Arginines and acidic residues lie side by side on the strands and loops of this site on a bacterial DUF4440 domain-containing protein. An antibody Fv must therefore accommodate both kinds of charge while replacing the water that surrounds them.

Target sequence: MSEEAAIGAVIDEMYAMISGPKGPRDWSRQANCFHPDARQIRTSIDADGRATFRSMGLEDYARDTTPFFAANDFFEIEIGRRIDVLGNIAHAWSAYEARAALDDAEPERRGINSIQLFKDPDLGWRIMAMIWDNERTGVAIAPF

Starting Fv: VH: QVQLQESGPGLVKPSETLSLTCTVSGFSVVNSELHWVRQAPGKGLEWLGVIYYGGDLAYNTPFTSRLTISVDTSKNQFSLKLSSVTAADTAVYYCARGYLSIFKHWGQGTLVTVSS VL: EIVLTQSPDFQSVTPKEKVTITCRASQSVGNSLHWYQQKPDQSPKLLIKHVNQLQSGIPSRFSGSGSGTDFTLTINSLEAEDAATYYCQQSVAFPVTFGQGTKLEIK

Co-folded model of the target and the binder:
Amino acid sequence: MSEEAAIGAVIDEMYAMISGPKGPRDWSRQANCFHPDARQIRTSIDADGRATFRSMGLEDYARDTTPFFAANDFFEIEIGRRIDVLGNIAHAWSAYEARAALDDAEPERRGINSIQLFKDPDLGWRIMAMIWDNERTGVAIAPF
Amino acid sequence: QVQLQESGPGLVKPSETLSLTCTVSGFSVVNSELHWVRQAPGKGLEWLGVIYYGGDLAYNTPFTSRLTISVDTSKNQFSLKLSSVTAADTAVYYCARGYLSIFKHWGQGTLVTVSS
Amino acid sequence: EIVLTQSPDFQSVTPKEKVTITCRASQSVGNSLHWYQQKPDQSPKLLIKHVNQLQSGIPSRFSGSGSGTDFTLTINSLEAEDAATYYCQQSVAFPVTFGQGTKLEIK
Repeated sequence: MSEEAAIGAVIDEMYAMISGPKGPRDWSRQANCFHPDARQIRTSIDADGRATFRSMGLEDYARDTTPFFAANDFFEIEIGRRIDVLGNIAHAWSAYEARAALDDAEPERRGINSIQLFKDPDLGWRIMAMIWDNERTGVAIAPF
Repeated sequence: QVQLQESGPGLVKPSETLSLTCTVSGFSVVNSELHWVRQAPGKGLEWLGVIYYGGDLAYNTPFTSRLTISVDTSKNQFSLKLSSVTAADTAVYYCARGYLSIFKHWGQGTLVTVSS
Repeated sequence: EIVLTQSPDFQSVTPKEKVTITCRASQSVGNSLHWYQQKPDQSPKLLIKHVNQLQSGIPSRFSGSGSGTDFTLTINSLEAEDAATYYCQQSVAFPVTFGQGTKLEIK
């Protein structure tokens, strides 16, 4: 398996872990795609148009999103990917759609993940940091 | 199947707070881009603001100090509060579901009159 | 703020005529220009998104064209039911803005 294919499998697992019909997610799957020290960083725009962010560990993300997944069908589907590998580090752009149902004509939203990965000698490739932004008026997600 | 419905008082006194609720069905407010737009009698459409997935906001500049848009996820509703109203705030108020500020789904609209 | 100026403000039209409504933006909006129809006492209805993408259920007599700052909504062979006010709207930047509207009346 090439380095790019191994990294792609890690990203695929990340999307698969959070996707599905309403109900609890299996957060033990975080270990398949994230390093234990990984940070997930949501960016946002406040009412004054200022950029803000929230940095989360794995437990923070699981706690904060569990109520949403319990109540809602949710599918996050990758629509574009670019991976650059250099030694034991890699970067991926991963564009996604969030959908309430897979067969909806349009997604609920689109967004972009910027993903930093490390090849751990014991774990293999794992996400060390993921920072994302969502498409909005004035910020388009370019096709890959 | 997607529906939006505005509700709230049709008459508000000057200097008080206009408060409206939009109840939605066929989709979840937490996963949506939700707008308020108004139309004064005989006038055009005026965009007020938006709330995005995750609570992100943008307000039209004249309303920044008076406008609050919020979401109630337990009721699948979102709300508008406009403080310190005057007669200039008399309008039909619409809630709308947007996608990158394109408004495919609109509520019926509700007339709010500001009068003493 | 991006100002959208429509022309004309009002037009009396005869059924079967071709009607053209223009929208001029104060700065480029690229292809982020949309058209709505509003009948009396009704909410607006999206007709066309992104200049020329006709929405499902909208008759083919409606079409849109233009780019950048100059846009046109065309009704080819007007029908009585098309009497309404028409608005252009840009979505390239906040604040979201609408044109002032063009009211069409049937003679």

All structures and binding outcomes here are computed, not measured. Numbering runs sequentially along each chain rather than by an antibody scheme. Binder residues are marked heavy or light, and all others belong to the target. Each step is compared with the current lead, initially the starting Fv.

Step 1, heavy S32H in CDR-H1, is computed to be unfavorable. The serine only grazes target E108, and with histidine the model finds no reliable placement for the binder. The ring may need more room than this position offers, and the change is dropped.

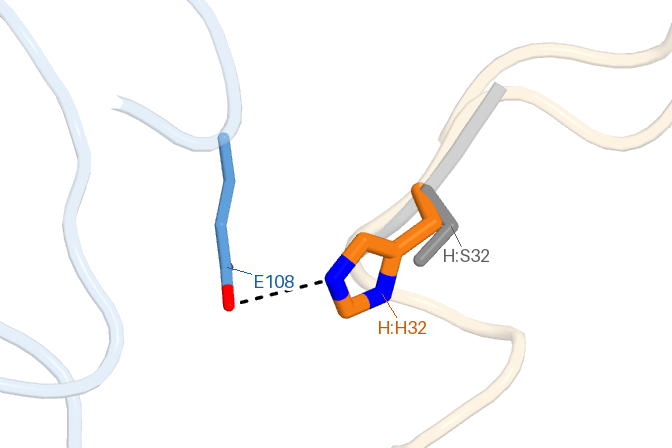
Heavy S32H beside target E108, with the old side chain in gray, the new one in orange and the target in blue. These views use one predicted model apiece and draw its polar contacts as dashes; some don't hold up in repeat predictions, and the text doesn't count them.

Step 2 combines heavy Y59S with light F94N and is disfavored by the calculation. In the lead, the CDR-H2 tyrosine rests against target A47 and the CDR-L3 phenylalanine against T137. The variant has no dependable structure. Small polar groups probably give up that packing, although their separate effects are unknown.

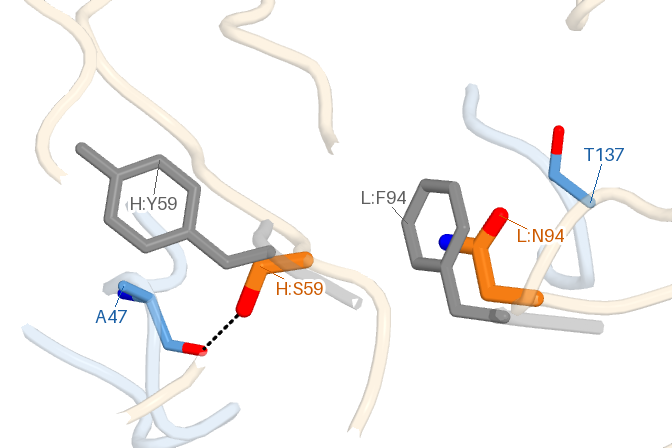
Heavy Y59S and light F94N with target A47 and T137.

Step 3, heavy Y99K with light F94Y, is predicted to bind more tightly. Heavy Y99 in CDR-H3 lies against target P107 and hydrogen-bonds to R110, whereas the lysine hydrogen-bonds to the P107 backbone. A positive charge may suit a stretch containing E106 and E108. Light Y94 preserves the aromatic contact with T137. Neither change can be credited alone, and both enter the current lead.

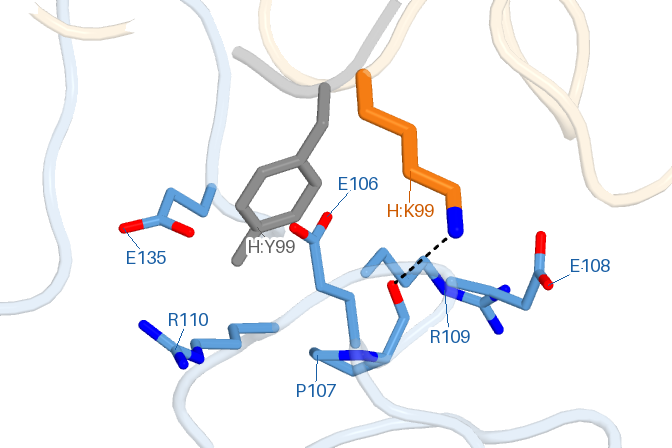
Heavy Y99K among target E106, P107, E108, R109, R110 and E135.

In step 4, heavy Y53F leaves predicted binding about the same. This CDR-H2 tyrosine leans on target R109 and N134 and makes a backbone hydrogen bond with R42; phenylalanine instead packs against R42 and R109. The hydroxyl appears dispensable, but the change is not adopted.

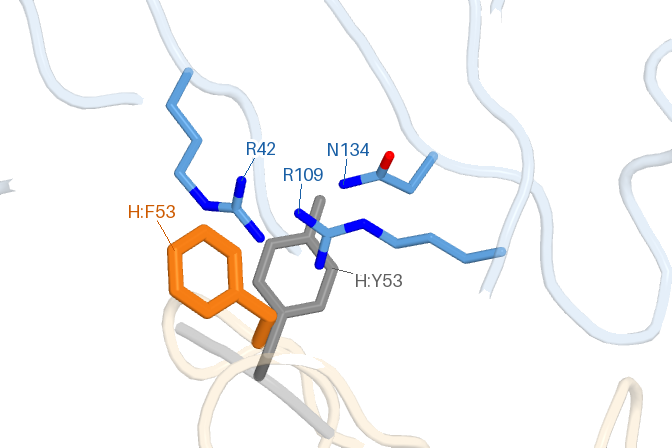
Heavy Y53F with target R42, R109 and N134.

Step 5, heavy G54D, is computed to be roughly neutral. Where glycine has no lasting contact, aspartate forms a salt bridge with target R109, a hydrogen bond with N134 and a backbone hydrogen bond with S44. However, heavy Y52 loses its contact with R136, and heavy Y53 those with R42 and R109. Gains and losses plausibly cancel, and the lead stands.

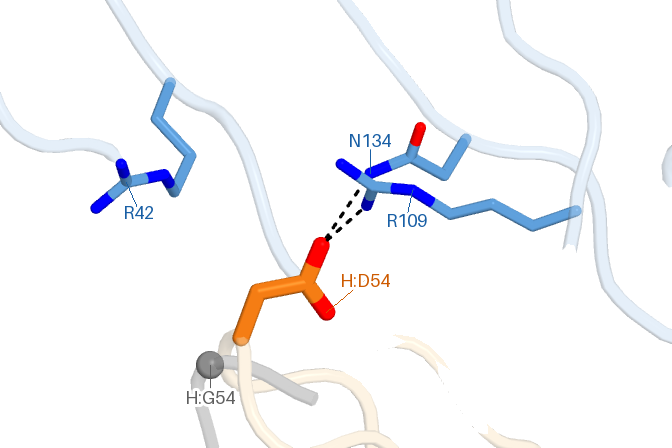
Heavy G54D near target R42, R109 and N134.

Step 6, heavy L100G, is far less likely to bind, by the model. The CDR-H3 leucine sits against target E135 and R136, presumably covering their nonpolar portions. Glycine removes that surface and may loosen the loop. No convincing complex emerges, and leucine stays.

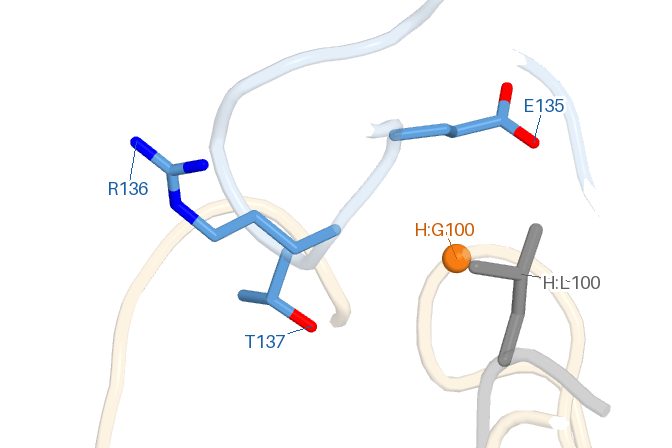
Heavy L100G with target E135, R136 and T137.

Step 7 pairs heavy S28H with light S91W and is strongly disfavored by the calculation. The serines merely brush target N72 and T137, respectively, and the variant cannot be placed with confidence. With so little contact to lose, crowding by one or both rings is a reasonable guess.

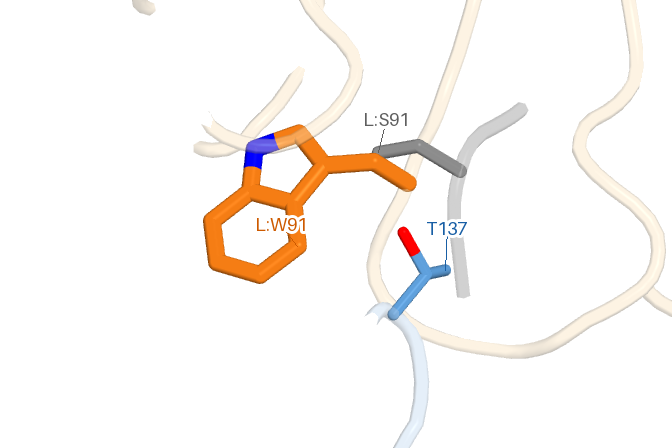
Light S91W beside target T137.

In step 8, heavy D56W with heavy R97N is predicted to bind much more weakly. In the lead, heavy D56 forms a salt bridge with target R42 and both hydrogen-bonds to and packs against S44, while heavy R97 pairs with E108. The variant yields no trustworthy arrangement. Removing complementary charges is a likely cause, though the bulk of tryptophan could also contribute.

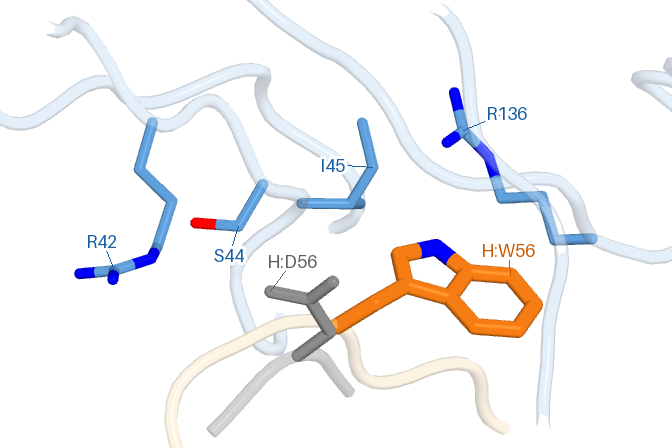
Heavy D56W with target R42, S44, I45 and R136.

Step 9, heavy L100F, is computed to be highly unfavorable. The leucine's fit against target E135 and R136 gives way to an uncertain complex. Since glycine also fares badly, this position seems to depend on size and shape as well as hydrophobicity. The lead is still that of step 3.

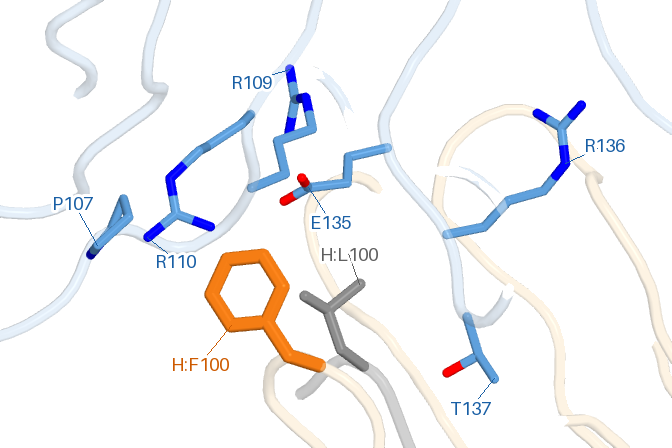
Heavy L100F among target P107, R109, R110, E135, R136 and T137.

Step 10, heavy G55D, is favored by the calculation. The glycine has no persistent partner, but aspartate forms a salt bridge with target R109 and hydrogen-bonds to S44 and N134. Heavy Y52 and heavy D56 also engage R109, and heavy K99 settles against E108. Meanwhile heavy N31 loses its hydrogen bond to R109, heavy Y52 its packing with R136, and heavy Y53 its backbone bond with R42. Added negative charge near the arginines apparently outweighs these losses, and the change joins the current lead.

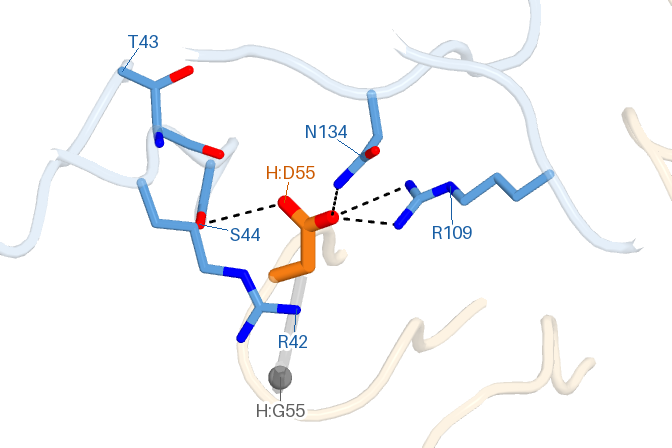
Heavy G55D with target R42, T43, S44, R109 and N134, the old binder laid onto the new pose.

Step 11, heavy Y52F with heavy Y59F, makes little computed difference. The ring at heavy 52 shifts from target R109 to R136, and that at heavy 59 remains on A47. CDR-H1 gains contacts with N72, E108 and R109, while heavy D55 and heavy D56 lose their salt bridges to R109. Neither hydroxyl looks essential, and the lead is retained.

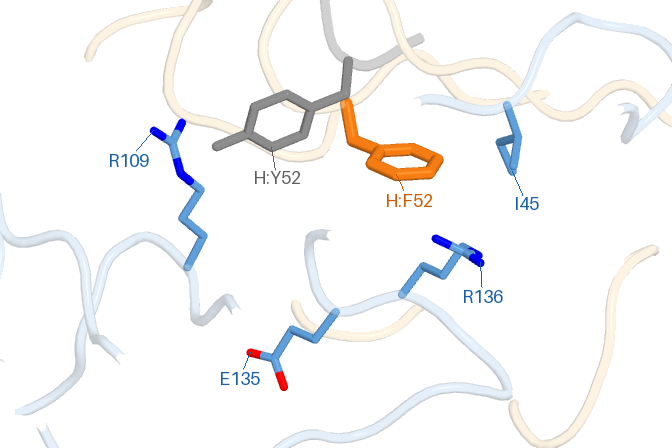
Heavy Y52F near target I45, R109, E135 and R136.

Step 12, heavy Y52D with light V92N, is less likely to bind, by the model. The tyrosine's packing against target R109 is replaced by glancing contact with R42, E135 and R136. Light 92 loses its backbone-to-backbone hydrogen bond with G138, and the salt bridges to R109 disappear. Either change could be responsible, and neither is kept.

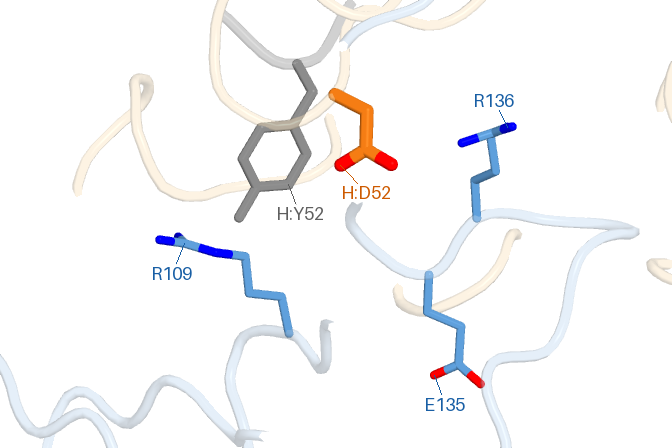
Heavy Y52D with target R109, E135 and R136.

In step 13, light A93Q is predicted to bind about as well as the lead. Both side chains only skim target T137, which suggests a peripheral position. Heavy-chain contacts around R109 rearrange without a clear link to the change, and alanine stays.

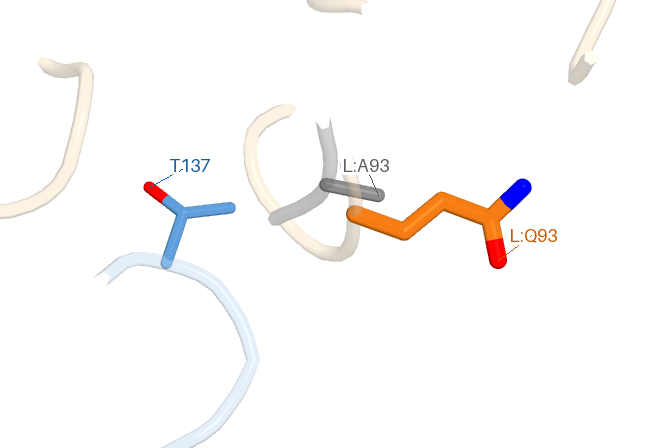
Light A93Q beside target T137.

Step 14, heavy Y52Q with heavy Y53F, is predicted to bind far more tightly. Glutamine trades the tyrosine's packing against target R109 for a hydrogen bond to the E135 backbone. Heavy 53, without a stable contact in the lead, now rests on R109 and N134 and makes a backbone hydrogen bond with R42. Heavy D55 switches its salt bridge from R109 to R42. The neutral result of heavy Y53F in step 4 points toward the glutamine or the combination, but that comparison lacks heavy D55. Both changes are kept.

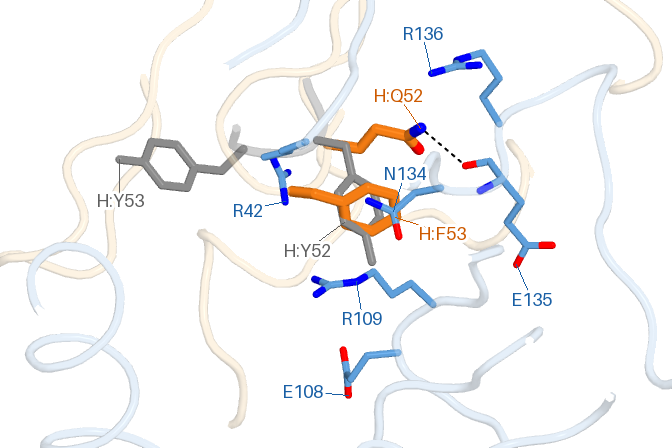
Heavy Y52Q and heavy Y53F with target R42, E108, R109, N134, E135 and R136, the old binder laid onto the new pose.

The best design overall carries heavy Y52Q, Y53F, G55D and Y99K, together with light F94Y. Its interface is modelled with confidence, and the calculation favors it greatly over the start.

Final Fv: VH: QVQLQESGPGLVKPSETLSLTCTVSGFSVVNSELHWVRQAPGKGLEWLGVIQFGDDLAYNTPFTSRLTISVDTSKNQFSLKLSSVTAADTAVYYCARGKLSIFKHWGQGTLVTVSS VL: EIVLTQSPDFQSVTPKEKVTITCRASQSVGNSLHWYQQKPDQSPKLLIKHVNQLQSGIPSRFSGSGSGTDFTLTINSLEAEDAATYYCQQSVAYPVTFGQGTKLEIK

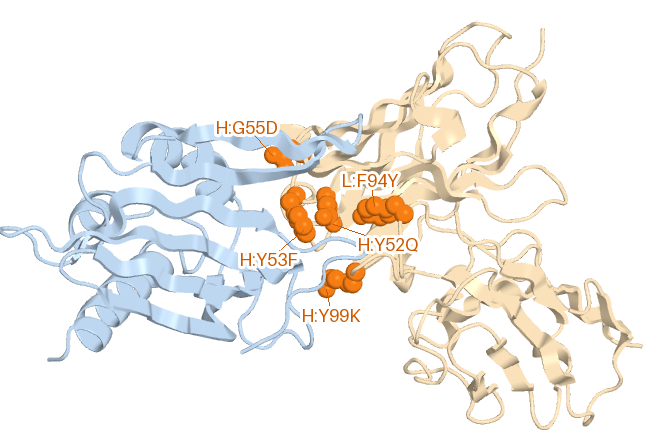
The final complex, with the target in pale blue, the binder in pale orange and side chains that differ from the start as orange spheres.

The predictions favor an interface carried mainly by the heavy chain, with charges matched locally. Aspartates at heavy 55 and 56 face target R42 and R136, although heavy D56 also lies near the like-charged D133. Heavy R97 and light K49 pair with E108 and E106, while heavy Q52 and heavy K99 offer hydrogen bonds to the target backbone, and heavy S101 one to T137.

For packing, they favor leucine at heavy 100 against E135 and R136, and aromatic rings at heavy 53, heavy 59 and light 94 against R109, A47 and T137. Heavy V30 and heavy N31 cover F68, and heavy L57 runs along I45 to A47. The calculations argue most directly against glycine or phenylalanine at heavy 100 and histidine at heavy 32. From paired changes only, they also discourage bulky rings at heavy 28 and light 91, small polar residues at heavy 59 and light 94, aspartate at heavy 52 with asparagine at light 92, and removing the charges at heavy 56 and 97.